Researcher: A loop histidine, surrounded by largely hydrophobic residues, marks the site on our target, a beta-hydroxyacyl-ACP dehydratase from Bacteroidales. The binder is a nanobody, numbered sequentially along its chain.

Target: MRLSCITRNGKSGIYTHQCKNQMTLKNNLYSIISLNRDNNSASVELLPDSLIYKAHFPERPITPGVCIIQIVTEILGELKGINLSLIEVTNVKFLEVLSPSETKTVSINFDKIIEEDNSIKVRGTVADEAKIYTKFSLIYK

Starting nanobody: QVQLVESGGGLVQAGGSLRLSCAASGFALEFGVTYWYRQAPGKEREWVAAIFGGFGVTEYADSVKGRFTISRDNAKNTVYLQMNSLKPEDTAVYYCYVFSWGGYWGQGTQVTVSA

In silico complex, binder last:
Amino acid sequence: MRLSCITRNGKSGIYTHQCKNQMTLKNNLYSIISLNRDNNSASVELLPDSLIYKAHFPERPITPGVCIIQIVTEILGELKGINLSLIEVTNVKFLEVLSPSETKTVSINFDKIIEEDNSIKVRGTVADEAKIYTKFSLIYK
Amino acid sequence: QVQLVESGGGLVQAGGSLRLSCAASGFALEFGVTYWYRQAPGKEREWVAAIFGGFGVTEYADSVKGRFTISRDNAKNTVYLQMNSLKPEDTAVYYCYVFSWGGYWGQGTQVTVSA
């Protein structure tokens, strides 16, 4: 199992990705229920039987922030039909615990996507009908 | 490489307080979930407290709720467990555990609460 290495770059609120993430979470941690390219969103189902959750001690499986960011990355790739490399977490707020034992389905919503020659900048949320779990601002190449 | 170093354990009288520290390197703790677990002699390792995400959403085992407080200092990349009103049954080795893509355990720090 390879490790995701999101670390602080010495400035508050700015994080860099220092290690390659070689684990694909699609069909391991979550599955796609639907993609909506018209409004840049997706609905996904969390998979409580995932080895990632089972490696977690059993009182309450919790989706780690790095996994949430990876789900967002994979969904953006599906929506755009491209492979993406995360280069920066410009801002992230983990507002609510995302547990597959309590919440089966969440939406990934991109409310801003700015495509430039060498980068894609996005802003969005991970949410369900009751809660916003995560707000994110990310930069890809 | 992720490394976790616990400190702050020791011997304390019942009713006293201790603060445990878990300093992490190689991973920004707000992107994972940090737990404190404990294991008393002859017992199974048990969960004590958890802190999740950048806002530090916290949860506690019923046996420590109201007495223990988990917190995080993001600038120091360190999680703390403030333990107040300690009881002899809190005697255990306390472990820091970070869950991300996989799990990482610290080596543990001994807490002994005397009557």

Modeller: All structures here are computed, and every verdict on binding is a prediction from the modelled interface, with nothing measured. That histidine is target H56, which initially meets the binder's Y35 and F99.

Researcher: What does the first trial, F55V+F99W, do?

Modeller: Predicted binding is stronger, and this becomes the working design. In CDR2, F55 lay against target K93 and L95, whereas the smaller valine fits along F94 through V97. In CDR3, W99 keeps the phenylalanine's contacts with target I52, H56 and P64 and adds C67. Its ring NH lets it hydrogen-bond to H56, while binder Y35 loses that bond. Either edit could account for the gain.

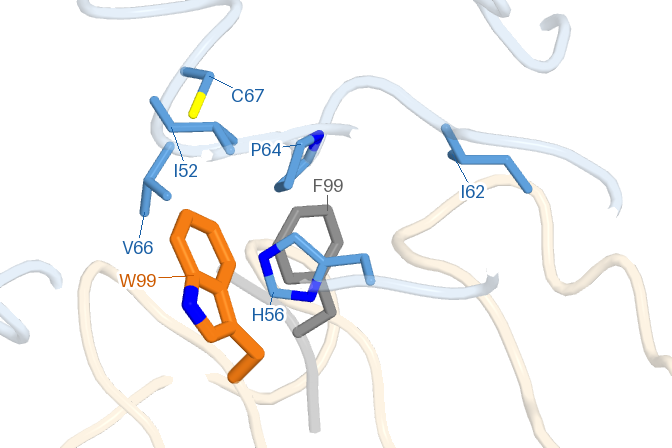
F99W beside target I52, H56, P64 and C67, with the old side chain gray, the new one orange and target residues blue. Only one of the repeated predictions is pictured each time, with dashes for its possible hydrogen bonds; only those that persist from model to model count as bonds in the text.

Researcher: What about V55K+W99F?

Modeller: The calculation strongly disfavors it. Lysine only grazes target L95, giving up the valine's fit, and phenylalanine loses target C67 and the H56 hydrogen bond, though it reaches Y53. Both losses plausibly contribute. V55 and W99 stay.

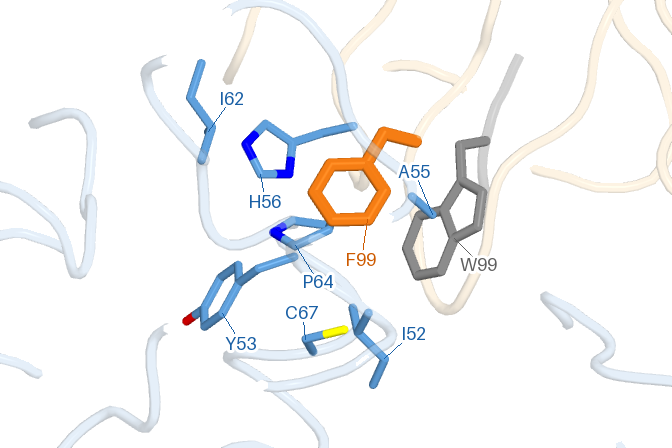
W99F with target I52, Y53, H56, P64 and C67.

Researcher: And S100F+Y104K, both in CDR3?

Modeller: The prediction is essentially unchanged, so neither is kept. Position 100 trades a hydrogen bond to target S4 for contact with L3. Y104 only brushed the target's N-terminal segment, and lysine finds no lasting partner, so there was probably little to lose.

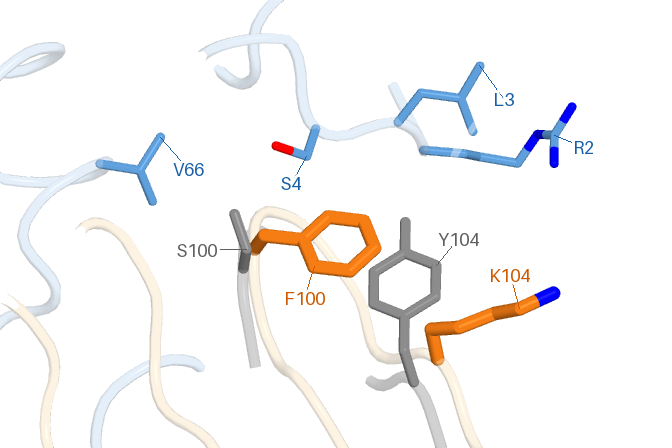
S100F+Y104K near target R2, L3 and S4.

Researcher: How does E30M+F31L fare in CDR1?

Modeller: Predicted binding is about level, and the working design stands. Methionine gives up the salt bridge to target R8 and the hydrogen bond to Y15, but lies against Y15 and F94. Leucine keeps the backbone bonds to target G65 and V66, yet of the phenylalanine's hydrophobic partners retains only F94, adding H17. The pose shifts, so the new arrangement may offset the losses.

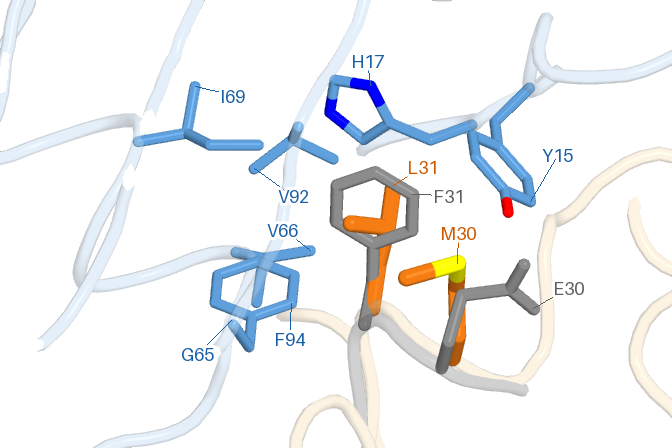
E30M+F31L among target Y15, H17, V66 and F94.

Researcher: What comes of F52P+G103N?

Modeller: The predicted effect is positive, and both edits join the working design. In CDR2, proline keeps the phenylalanine's contact with target I62 but loses F57. Position 103, in CDR3, has no stable contact before or after. The contacts don't explain the gain. Proline may stiffen its loop, but its effect can't be separated from the asparagine's.

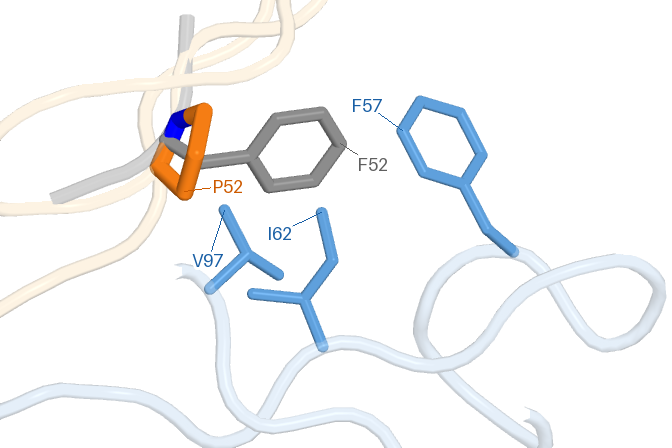
F52P near target F57, I62 and V97.

Researcher: What happens with S100Y+W101N?

Modeller: It is expected to hurt badly and is dropped. W101 fills a broad pocket lined by target C5, C19, N21, Q22, M23, L25, V66, C67 and Q70, while the small, polar asparagine reaches only L3. Tyrosine improves on the serine's faint contacts, hydrogen-bonding to the backbone of target S4 and I6, but apparently cannot make up for the vacated pocket.

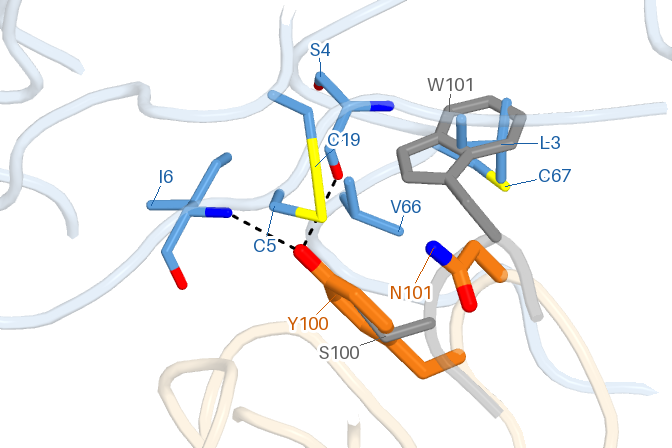
S100Y+W101N with target L3, S4, I6, V66 and C67.

Researcher: And F27Y+G56A?

Modeller: Predicted binding is much weaker, so neither stays. Either ring at CDR1 position 27 only skims target I6 and T7, and CDR2 position 56 has no steady partner in either form. The contacts leave this unexplained, though the glycine might allow a backbone shape that alanine resists.

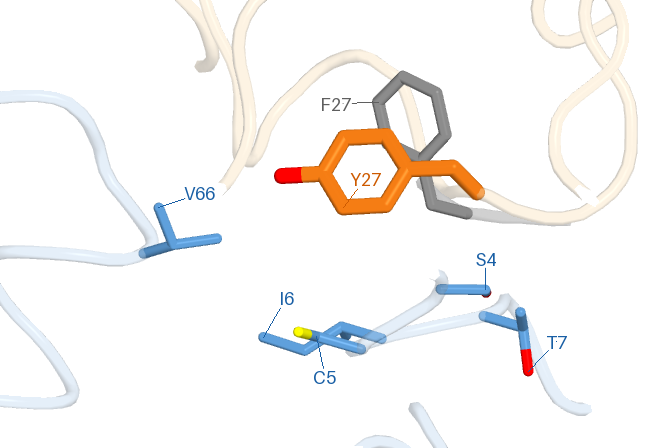
F27Y near target S4, I6, T7 and V66.

Researcher: What does E30M+V55F give?

Modeller: A large negative predicted effect, leaving the working design as it is. Methionine again forfeits the polar bonds to target R8 and Y15. In this design V55 makes a backbone hydrogen bond with target F94, which phenylalanine loses while still touching L95. Since E30M was tolerated alongside F31L, suspicion falls on position 55, although the setting differs.

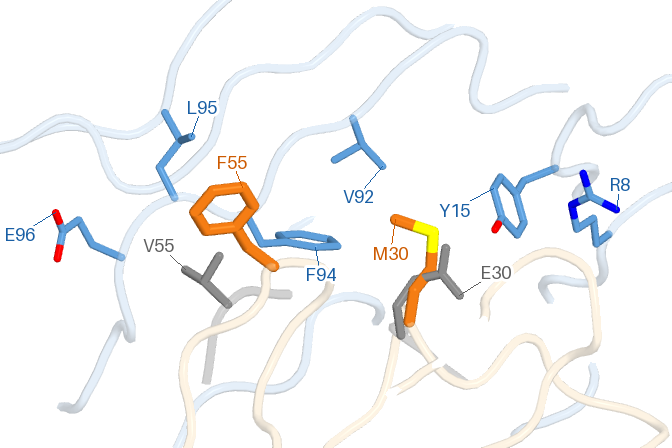
E30M+V55F with target R8, Y15, F94 and L95.

Researcher: How about Y35W+V55H?

Modeller: This pair is heavily disfavored by the calculation and is set aside. In CDR1, Y35 has by now regained its hydrogen bond to target H56. Tryptophan still touches H56 and F57 but loses that bond. Histidine keeps the backbone bond to target F94 and trades L95 for E96 and V97, so that bond alone is apparently not enough.

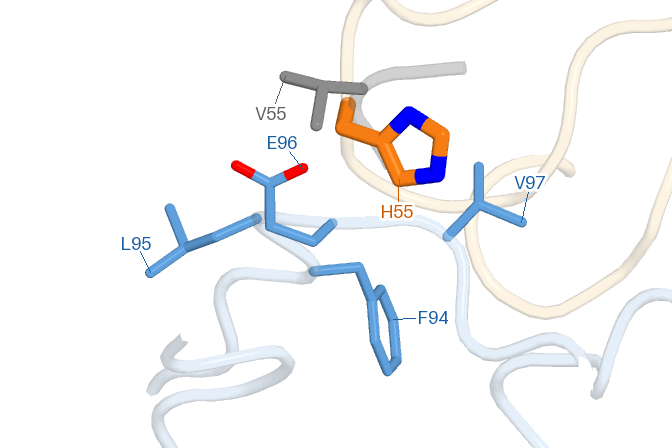
V55H along target F94, L95, E96 and V97.

Researcher: What is the outcome for A28F+E30M?

Modeller: Predicted binding falls sharply, and the pair is discarded. In CDR1, A28 makes a backbone hydrogen bond with target strand residue I6 and nestles against Y15. Phenylalanine does neither, perhaps because it is too bulky. Methionine loses the glutamate's bonds and only brushes target V92 and F94. The pose shifts, and binder W101 loses part of its pocket.

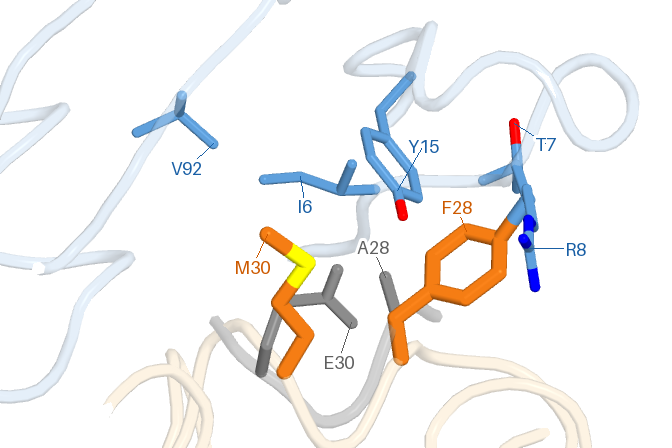
A28F+E30M near target I6, R8, Y15 and V92.

Researcher: And A50M+W101T?

Modeller: The calculation disfavors it by a wide margin, so it isn't kept. Methionine in CDR2 reaches target I62, which alanine did not, though binder P52 loses that contact. Threonine keeps only target M23 from the tryptophan's pocket, the likelier cause of the drop.

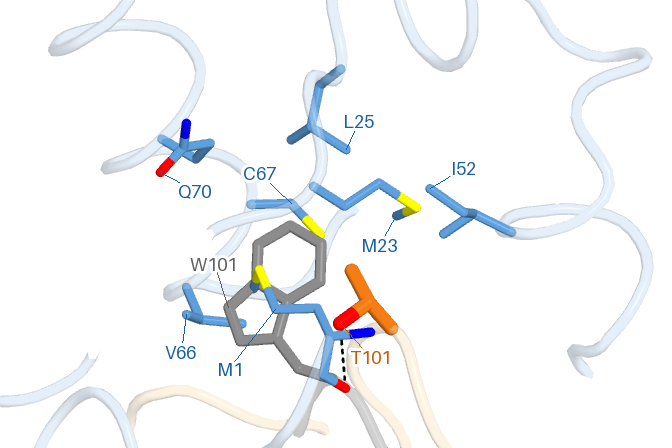
W101T with target M23, L25, V66, C67 and Q70.

Researcher: What does F31L+S100D do?

Modeller: Its predicted effect is strongly negative, and the working design holds. Leucine keeps the backbone bonds and target I6, Y15 and F94, but misses I69, V89 and V92. Aspartate gains a hydrogen bond to the backbone of target L3, while binder A28 loses its bond to I6. F31L was tolerated earlier with E30M, so the leucine can't simply take the blame.

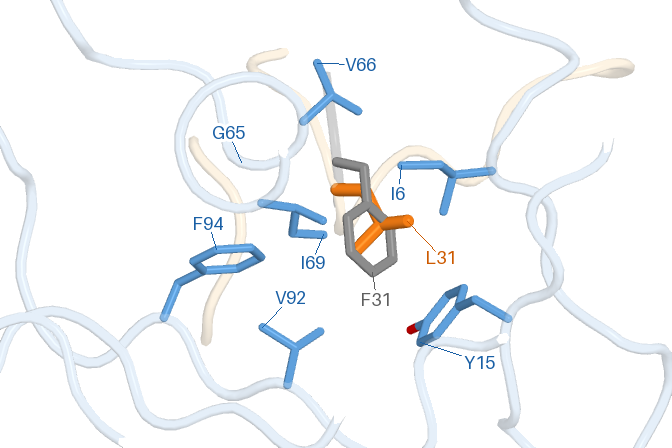
F31L among target I6, Y15, I69, V92 and F94.

Researcher: What about G26S+G54R?

Modeller: Predicted binding is far weaker, though the complex is too uncertain to read new contacts from. Neither edit is kept. G26 in CDR1 lightly touches target S4 and T7, and G54 in CDR2 grazes F94. These glycines may provide room or flexibility, but that is conjecture.

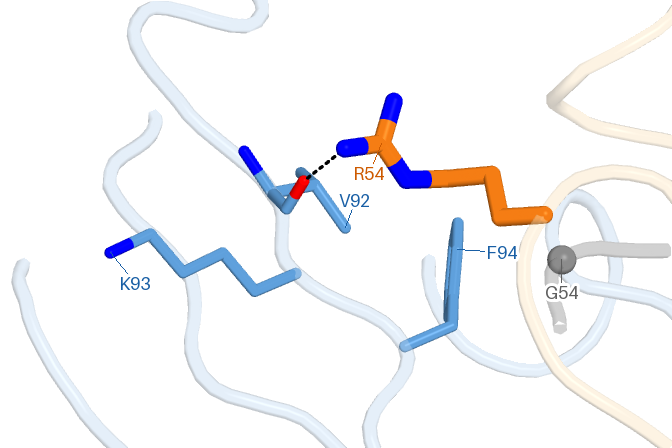
G54R near target V92, K93 and F94.

Researcher: How does G26F+A50S turn out?

Modeller: It is expected to hurt considerably, so it is left out. Phenylalanine only skims target S4 through T7, and serine, like alanine, has no lasting contact. No lost interaction explains the result, so loop shape may be involved.

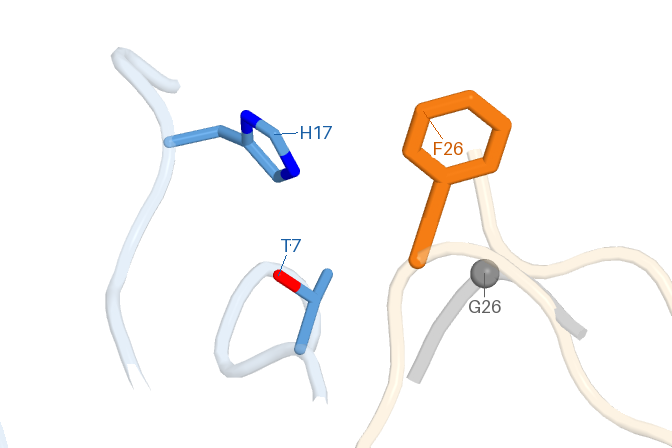
G26F near target T7 and H17.

Researcher: And G26R+F27M?

Modeller: Much weaker predicted binding, and no change to the working design. Arginine touches target S4 and T7 as faintly as glycine did, and methionine settles against S4 instead of brushing I6 and T7. The contacts say little, but every pair replacing G26 fares poorly, which suggests its backbone freedom matters.

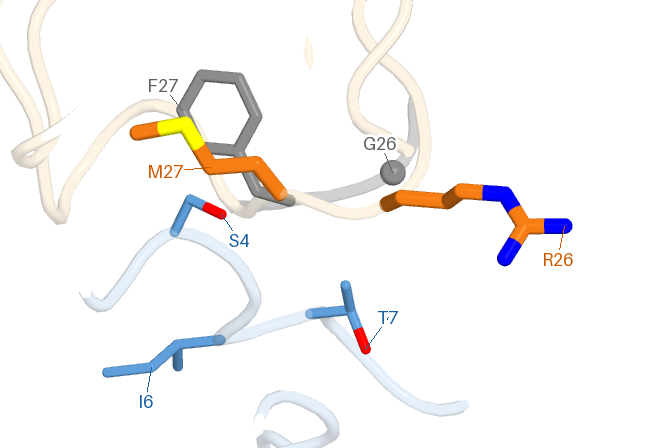
G26R+F27M beside target S4, I6 and T7.

Researcher: What follows from V33A+W101A?

Modeller: The predicted effect is large and negative, and both are dropped. In CDR1, alanine loses the valine's contact with target P64. At 101, it leaves the pocket and merely grazes target R2 through C5. This fits the other small replacements for W101, although none is tested alone.

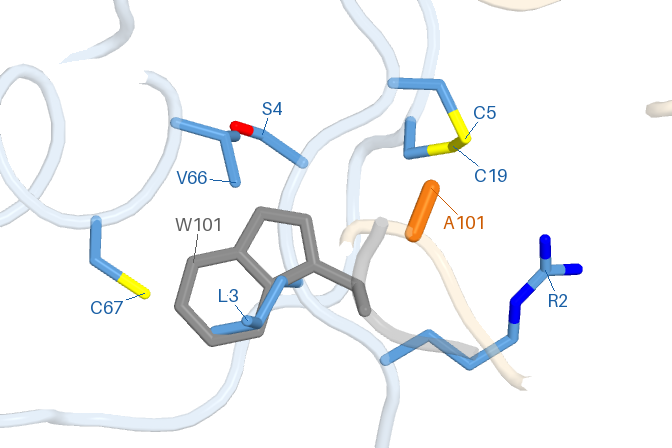
W101A with target C5, C19, V66 and C67.

Researcher: Which design is best overall?

Modeller: The one carrying F52P+F55V+F99W+G103N. Its predicted binding is far stronger than the starting nanobody's, with moderate confidence in the modelled interface.

Final nanobody: QVQLVESGGGLVQAGGSLRLSCAASGFALEFGVTYWYRQAPGKEREWVAAIPGGVGVTEYADSVKGRFTISRDNAKNTVYLQMNSLKPEDTAVYYCYVWSWGNYWGQGTQVTVSA

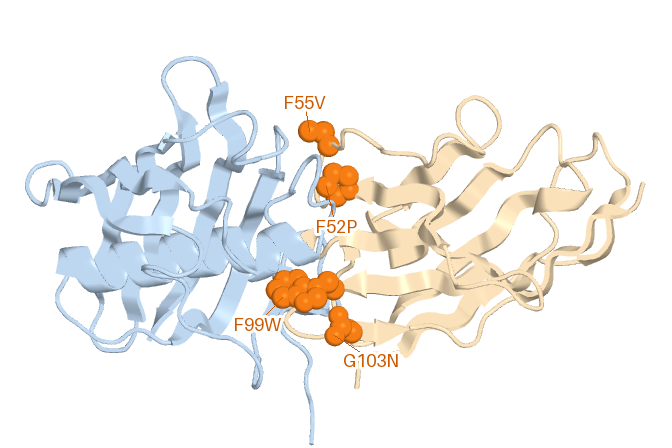
The final complex, with the target pale blue, the binder pale orange and side chains that differ from the start as orange spheres.

Researcher: So what does this target want from a binder?

Modeller: The predictions favor large aromatics in CDR3, with W101 filling the pocket around target M23, L25 and C67, and W99 against I52, H56 and P64. They favor a compact hydrophobic valine at binder 55, beside target F94 and L95, and proline at 52 together with asparagine at 103.

In CDR1, the preferred design has a small A28 bonded to the backbone of target I6, a Y35 hydroxyl for H56, an acidic E30 facing R8, and an aromatic F31 in the hydrophobic patch around F94. Changing those last two together is tolerated, but brings no predicted gain.

Since all edits come in pairs, the cautions for single positions are inferences. The predictions argue against shrinking W101, putting bulky or charged residues at 55, enlarging A28, and replacing the glycines at 26, 54 and 56, even where they hardly meet the target.